# Designing a minibinder against UPF0225 protein CRN84_19280

The target is UPF0225 protein CRN84_19280.

Target sequence: MSKPCPCGSLKNFTQCCYPLISQQAIASTPSALMRSRYSAYVTQDVEYLISTWHDDYRIANLAESVRLSFENTEWQSLTVIKEEPGNGINEGYVEFIAKYRDLKTDRHHVIHERSHFIKQDGRWYYTSGIKPQVGRNEQCPCGSMRKYKKCCGQD

Starting binder sequence: QTYAEQFEEMLKLNENPSGEQLMILIALIAHAEEKDKKKLFKKLVKKVRKRGQDYYFDRLEDAYERVFN

Predicted structure:
Amino acid sequence: MSKPCPCGSLKNFTQCCYPLISQQAIASTPSALMRSRYSAYVTQDVEYLISTWHDDYRIANLAESVRLSFENTEWQSLTVIKEEPGNGINEGYVEFIAKYRDLKTDRHHVIHERSHFIKQDGRWYYTSGIKPQVGRNEQCPCGSMRKYKKCCGQD
Amino acid sequence: QTYAEQFEEMLKLNENPSGEQLMILIALIAHAEEKDKKKLFKKLVKKVRKRGQDYYFDRLEDAYERVFN
């Protein structure tokens, strides 16, 4: 399999996110976990998404609701903007932009988020996220040459 | 637990739903019983607007079309 990884790392899937999703390895950083969770949304791997979501930050019967969220969603790209440390070595943050198309309405949407991660028992877990503040006239953090309000800030 | 009950529980977990949580909440509304859809959607819109964050408004309009049309 020499498909490019969906996460935008420019590596082949089998050398990037697949070993994590298939549980052959564990993510060593919050960024690696973020990339693998995005790829799991693309490949619709519910088990990986649940097992990497910290159980104090999710509902108990999450699997079916996550599966429902795959419907009518075509993921287009992920841009990891930066990773920041939290309080100590067991906490981190990843800012990213993920783009998708709603297949029912044919509209495009952006998730611009700063996600929170904690490490427990040697494993990173996603907990929650917020939308970061970017000035509307500032250059978009996605790497386009456009102002935020005319690019990723439109959603 | 019904989809409406899952929606309510998830909405209470964080003050501000993440983008990932928002997608799941919309999916729960779309698959809830018809009698619950309007109430649940109104709660979602209220939660998003209460924070003074109108940037999700276009997504909520598309979600309305997915849920009700």

All structures and effects on binding described here are computed predictions, not laboratory measurements.

## Design 1: A27Y and R59N

Q: Binder A27 in helix 2 rests against target L68 and S69. Binder R59 in helix 4 hydrogen-bonds to the target's V110 backbone and forms a salt bridge with its D155. What do A27Y and R59N do?

A: The pair is predicted to be harmful, so the starting design remains the running best. Y27 lies against target S65 and L68, N59 loses both polar links, and binder Y3 leaves target E64 and L68. The bulky new ring may displace Y3, though either substitution could be responsible.

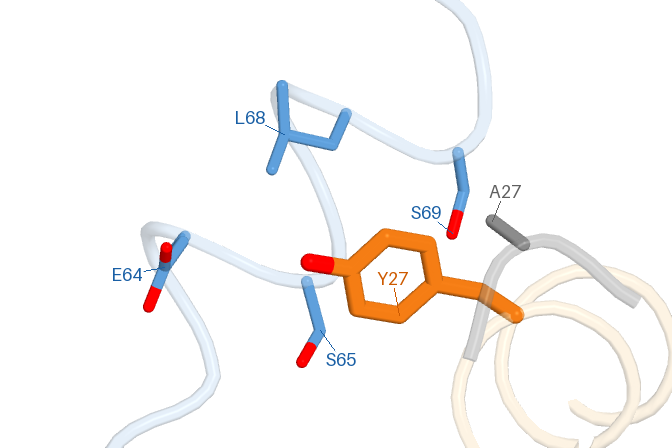
A27Y beside target E64, S65, L68 and S69, with the old side chain gray, the new one orange and target residues blue. Dashes in these pictures mark polar contacts in a single prediction; the text goes by what most predictions agree on, which may be fewer bonds.

## Design 2: M10L and D36E

Q: Binder M10 in helix 1 grazes target W53 and I59, while binder D36 in helix 3 has no lasting target contact. How do M10L and D36E fare?

A: They are predicted to be harmless but bring no gain, so neither is kept. L10 settles against target I59, and E36 still has no partner. Both substitutions preserve the original chemical character, which probably explains the tolerance.

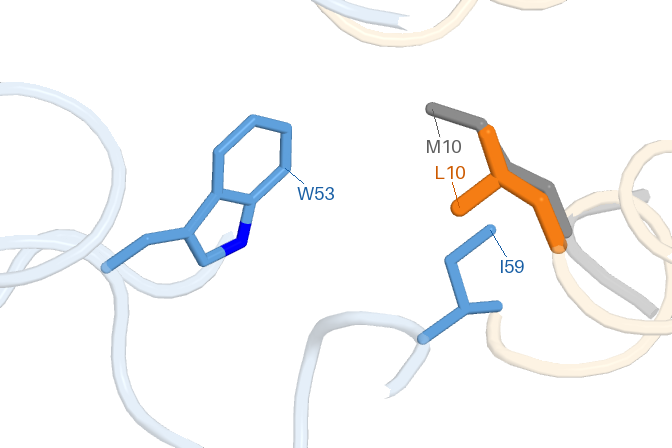
M10L with target W53 and I59.

## Design 3: Y55E and R66Q

Q: In helix 4, binder Y55 leans on target K131. Binder R66 forms a salt bridge with target D102 and a backbone hydrogen bond with target K104. What follows from Y55E and R66Q?

A: This design is predicted to be harmless, and the running best stands. E55 still meets K131, while Q66 hydrogen-bonds to D102 and retains the backbone bond. A neutral hydrogen bond may substitute adequately for this salt bridge.

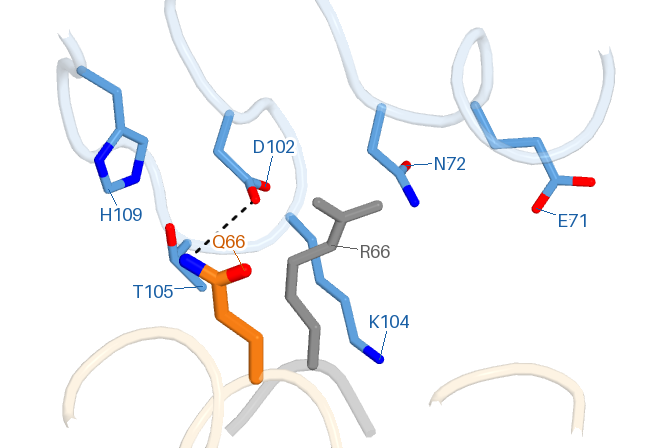
R66Q near target N72, D102 and K104.

## Design 4: M10E and D62L

Q: Binder M10 brushes target W53 and I59. In helix 4, binder D62 touches target T105, pairs with the charge of target R107 and hydrogen-bonds to target H109. What happens with M10E and D62L?

A: The exchange is predicted to be harmless and is not carried forward. E10 stays marginal, and L62 trades the polar links for contact with target D102 and H109. Those links appear dispensable, although new contacts elsewhere could be compensating.

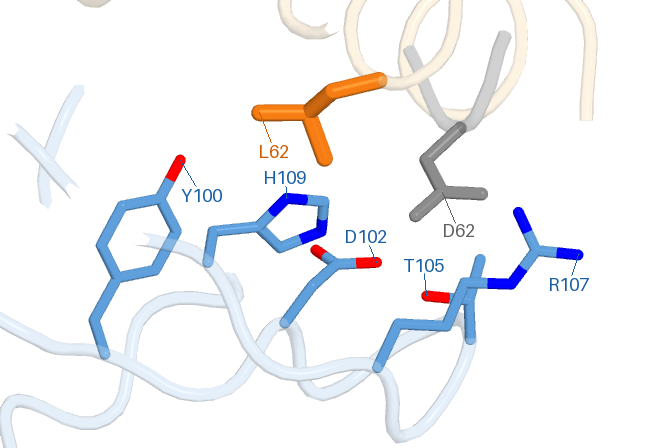
D62L among target D102, T105, R107 and H109.

## Design 5: R51K

Q: Binder R51 sits in helix 3, without a consistent partner on the target. Does R51K matter?

A: It is predicted to be harmless, leaving the running best as it is. Lysine finds no partner either, and swapping positive residues away from the interface presumably changes little.

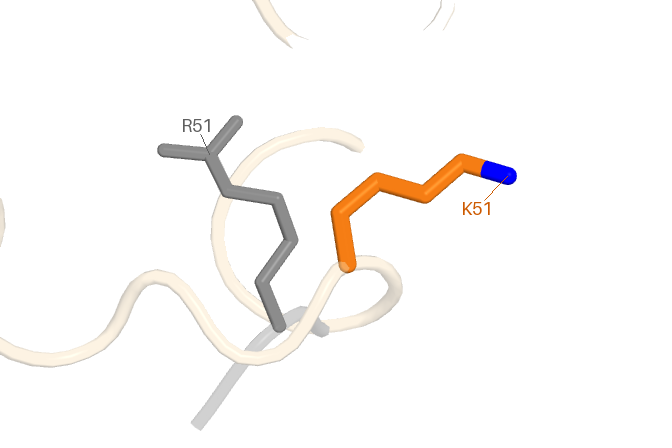
R51K, with no target residue near enough to draw.

## Design 6: L13K

Q: Binder L13 in helix 1 lies against target R58. What is the effect of L13K?

A: Lysine is predicted to be harmless here and is not adopted. It hydrogen-bonds to the R58 backbone, while binder Q1 and Q6 gain bonds to target N61 and S65, respectively. Extra hydrogen bonds need not improve a design, perhaps because they replace bonds to water.

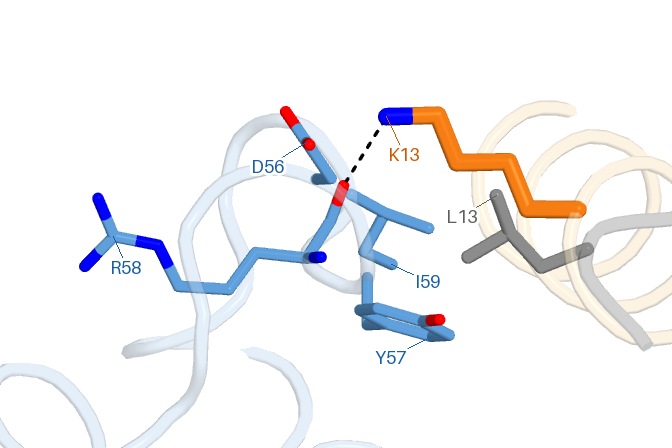
L13K alongside target D56, Y57, R58 and I59.

## Design 7: Q6N and L13F

Q: Along helix 1, binder Q6 touches target I59 and binder L13 touches target R58. How does the design respond to Q6N and L13F?

A: Together they are predicted to be harmless, and neither is retained. N6 hydrogen-bonds to target S65, and F13 rests on target D56 and Y57. This edge of the interface seems to accept several arrangements about equally.

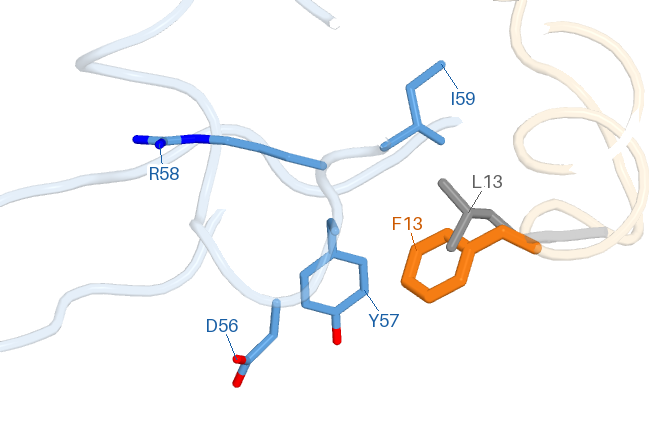
L13F next to target D56, Y57 and R58.

## Design 8: Q1Y and G19N

Q: Binder Q1, at the chain's tip, skims target N61. Binder G19 in helix 2 makes a backbone hydrogen bond to target E113. What comes of Q1Y and G19N?

A: The running best stays, as the combination is predicted to be harmless. Y1 remains peripheral. N19 keeps the backbone bond, adds another bond to E113 and touches target I111. Losses elsewhere, including binder E20's contact with target W53, may offset these gains.

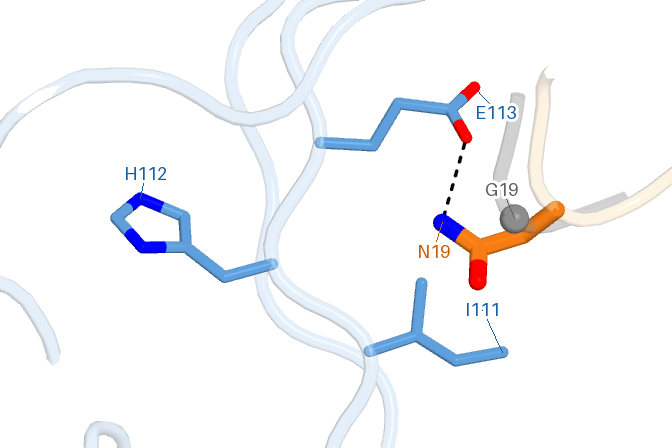
G19N with target I111, H112 and E113.

## Design 9: E20Y, Y55W and R66Q

Q: Binder E20 in helix 2 nestles among target Y41, W53 and Y126, with a hydrogen bond to Y41 and a salt bridge to target R37. Binder Y55 meets target K131, and binder R66 engages target D102 and K104. What do E20Y, Y55W and R66Q bring?

A: They are predicted to be harmful and are dropped. Y20 contacts target Y41, W75, F96 and I111 but loses glutamate's polar bonds. W55 touches target K131 and D155, while Q66 makes only faint contact. Since design 3 tolerates R66Q and another change at 55, E20Y is the likeliest cause, though it is not tested alone.

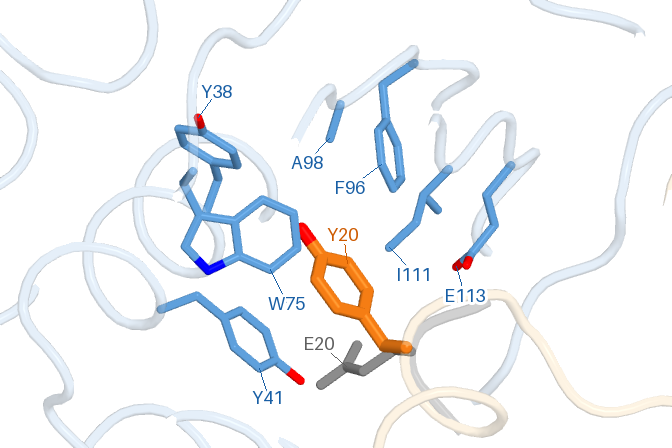
E20Y among target Y41, W75, F96 and I111.

## Design 10: S18H, G19Q and A27F

Q: Binder S18, in the loop before helix 2, hydrogen-bonds to target Y126 and touches target G129. Binder G19 bonds through its backbone to target E113, and binder A27 faces target L68 and S69. How do S18H, G19Q and A27F perform?

A: This set is predicted to be very harmful and is discarded. The binder can no longer be placed reliably, so no contacts explain the result. Enlarging three small residues may prevent a close approach, but the blame cannot be divided.

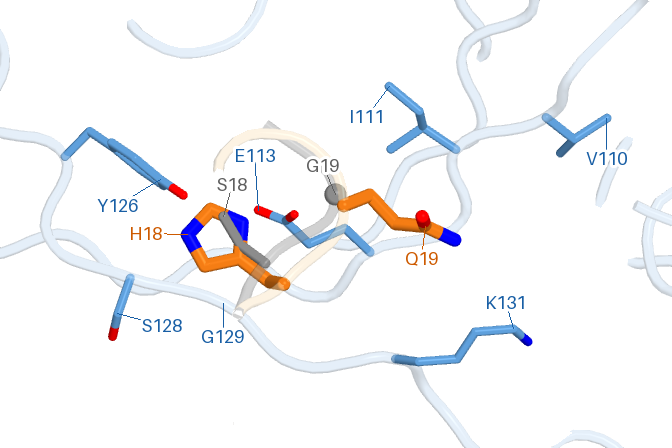
S18H and G19Q near target E113, Y126 and G129.

## Design 11: Q6Y

Q: Binder Q6 rests on target I59. What does an aromatic ring do here, in Q6Y?

A: The ring is predicted to be harmless and is not kept. Y6 lies against target A60 and N61, and binder E9 gains a hydrogen bond to the A60 backbone. Position 6 probably has room for varied side chains.

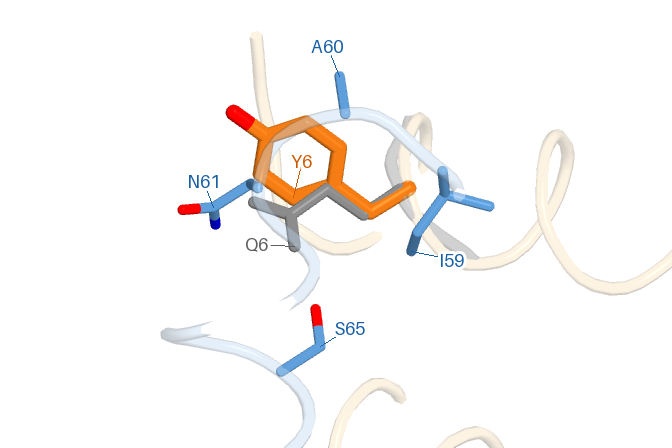
Q6Y beside target I59, A60, N61 and S65.

## Design 12: D62E

Q: Binder D62 engages target T105, R107 and H109. What if D62E lengthens it by one carbon?

A: The longer acid is predicted to be harmless, and the running best is unchanged. E62 keeps the H109 hydrogen bond, loses the R107 salt bridge and approaches the like charge of target D102. As in design 4, that salt bridge appears optional.

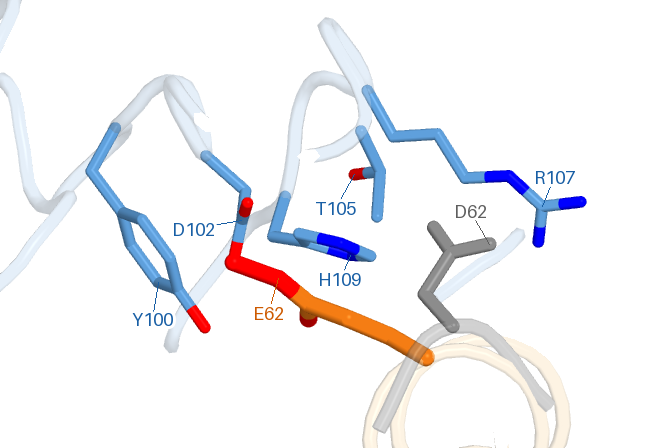
D62E with target D102, R107 and H109.

## Design 13: Q6M, Q21E and M23L

Q: Binder Q6 touches target I59. In helix 2, binder Q21 meets target W53, and binder M23 sits against target T73, W75 and Y100. What results from Q6M, Q21E and M23L?

A: The trio is predicted to be helpful and becomes the running best. M6 and E21 keep the same partners, L23 retains W75 and Y100, and binder I24 gains target V66. Leucine may suit the aromatic patch because it is less flexible than methionine, but the contacts change little and no substitution is isolated here.

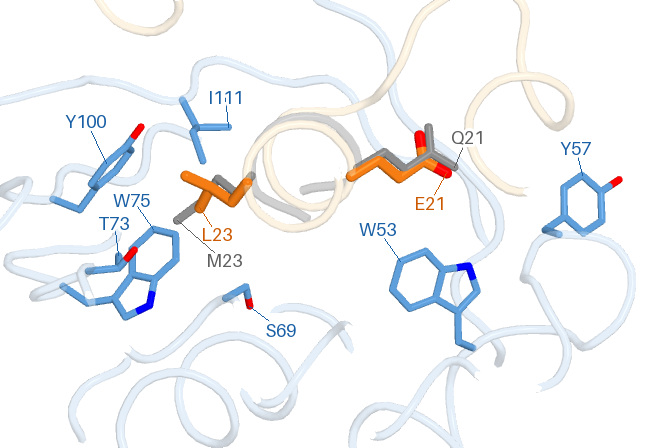
M23L and Q21E near target W53, T73, W75 and Y100.

## Design 14: Q1T and L28N

Q: Binder Q1 lightly brushes target N61, and binder L28 in helix 2 presses against target S65. Where do Q1T and L28N lead?

A: They are predicted to be harmful, so design 13 remains the running best. T1 has no stable contact, N28 hydrogen-bonds to S65, and binder Y3 loses a hydrogen bond to target E64. Because position 1 is peripheral, L28N is the likelier cause: asparagine offers less nonpolar surface and generally suits helices less well.

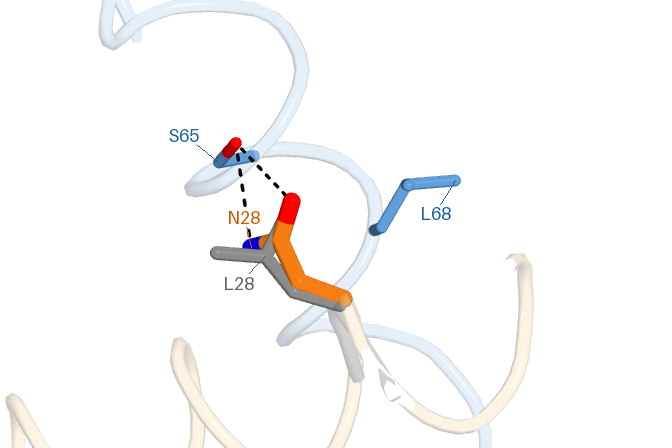
L28N beside target S65 and L68.

## Design 15: R59I

Q: In the running best, binder R59 lies against target Y100 and H109 and hydrogen-bonds to Y100. How does R59I fare?

A: This single substitution is predicted to be helpful and joins the running best. I59 keeps both ring contacts. Nearby, binder Y56 gains contact with target I111 and a hydrogen bond to the target's H112 backbone, while binder D58 bonds to H109. A compact hydrophobic residue probably fits these rings better and lets helix 4 settle.

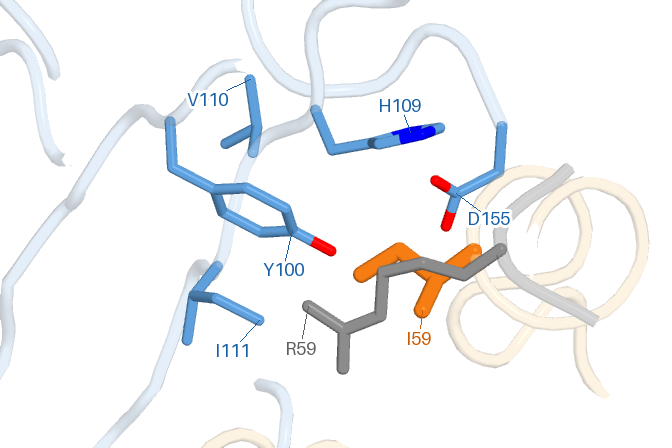
R59I among target Y100, H109, V110 and I111.

## Design 16: R66E

Q: Binder R66 touches target N72 and K104 and forms a salt bridge with target D102. What does reversing its charge with R66E do?

A: The reversal is predicted to be harmless and is not adopted. E66 sits near the negative D102 but preserves a backbone hydrogen bond to K104. Together with design 3, this suggests that the charge at 66 contributes little.

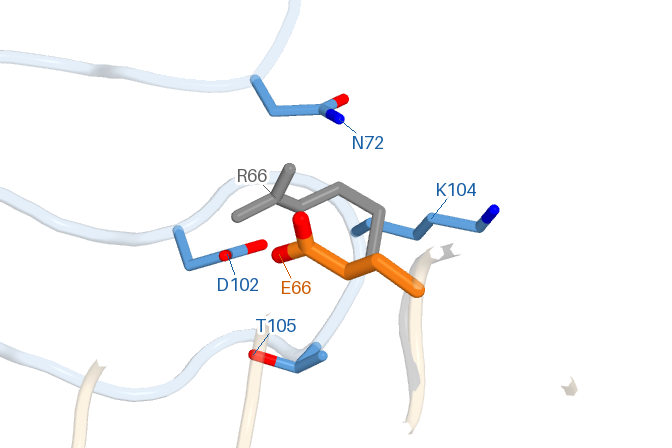
R66E with target N72, D102, K104 and T105.

## Design 17: L13K, D54N and I59R

Q: Binder L13 touches target R58. In helix 4, binder D54 grazes target K131 and D155, and binder I59 meets target Y100 and H109. What is the effect of L13K, D54N and I59R?

A: The combination is predicted to be harmful, leaving design 15 as the running best. K13 hydrogen-bonds to the target's D56 backbone, and N54 has no regular partner. R59 regains its links to target V110 and D155, but binder Y56 loses target I111 and H112. Undoing R59I is the most plausible cause.

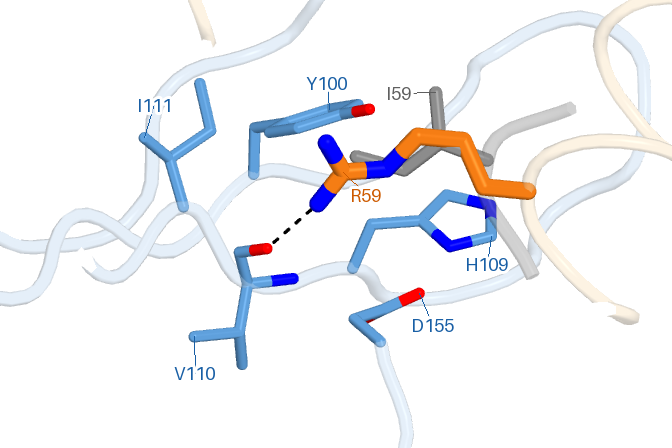
I59R near target Y100, H109, V110 and D155.

## Design 18: M6Q

Q: Binder M6 now makes only glancing contact with target I59, N61 and S65. What happens when M6Q restores glutamine?

A: Reverting is predicted to be harmless, and M6 stays in the running best. Q6 hydrogen-bonds to S65. This indifference suggests that the gain in design 13 comes from Q21E, M23L or both.

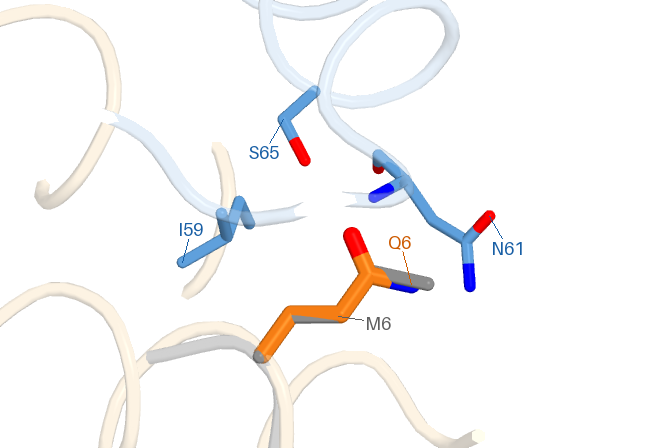
M6Q beside target I59, N61 and S65.

## Design 19: L13K and P17I

Q: Binder L13 rests on target R58, while binder P17, in the loop before helix 2, has no persistent contact. What do L13K and P17I do together?

A: The pair is predicted to be helpful and is carried forward. K13 lies along target Y57 and R58, and I17 just reaches target G129. Binder N14 and Y55 gain hydrogen bonds to the backbones of target Y57 and K131, respectively, and binder N16 meets target I130, although binder Y56 loses its contacts. Removing proline may let the loop adjust. L13K alone makes no difference in design 6, but that background differs, so the credit stays with the pair.

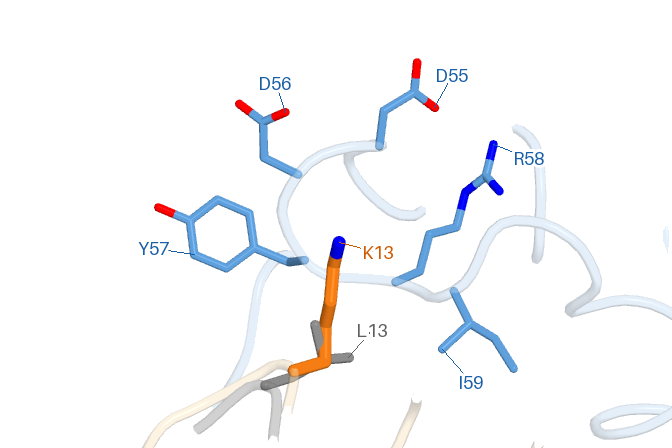
L13K with target D56, Y57, R58 and I59.

## The overall best design

Design 19 is the overall best, carrying Q6M, L13K, P17I, Q21E, M23L and R59I. It is predicted to be far better than the start, with a confidently modelled interface.

Final sequence: QTYAEMFEEMLKKNENISGEELLILIALIAHAEEKDKKKLFKKLVKKVRKRGQDYYFDILEDAYERVFN

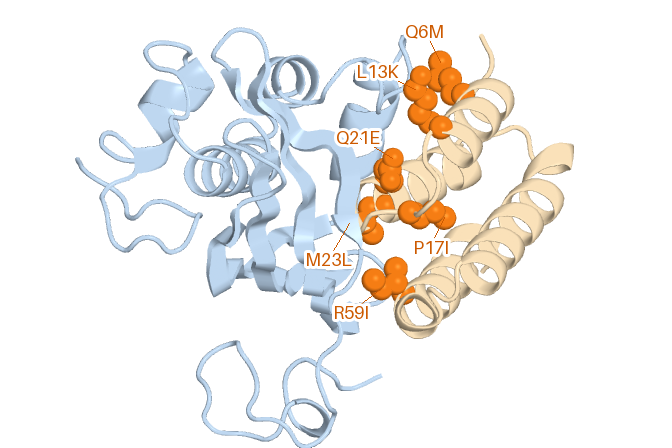
The whole final complex, with the target pale blue, the binder pale orange and side chains that differ from the start as orange spheres.

## What this target wants from a binder

The predictions favor an interface centred on helix 2. Binder E20 supplies an acid for target R37 and Y41, and binder E21 lies against target W53. Nonpolar binder L23 meets target W75 and Y100, while binder I24 and L28 cover the surface around target S65. Small residues at binder 18, 19 and 27 are the safer choice, although asparagine is tolerated at 19.

On helix 4, the clearest predicted preference is for a compact hydrophobic residue, isoleucine, at binder 59, against target Y100 and H109. Ahead of helix 2, binder K13 and I17 are favored as a pair. Binder positions 6, 10, 62 and 66 accept varied chemistry.

The predictions argue against arginine at binder 59. With less certainty, because these substitutions come in groups, they also disfavor tyrosine at 20, aromatic rings at 27, asparagine at 28 or 59, and enlarging 18 and 19 together. Overall, they seem to favor a close fit in the centre over extra polar bonds at the rim.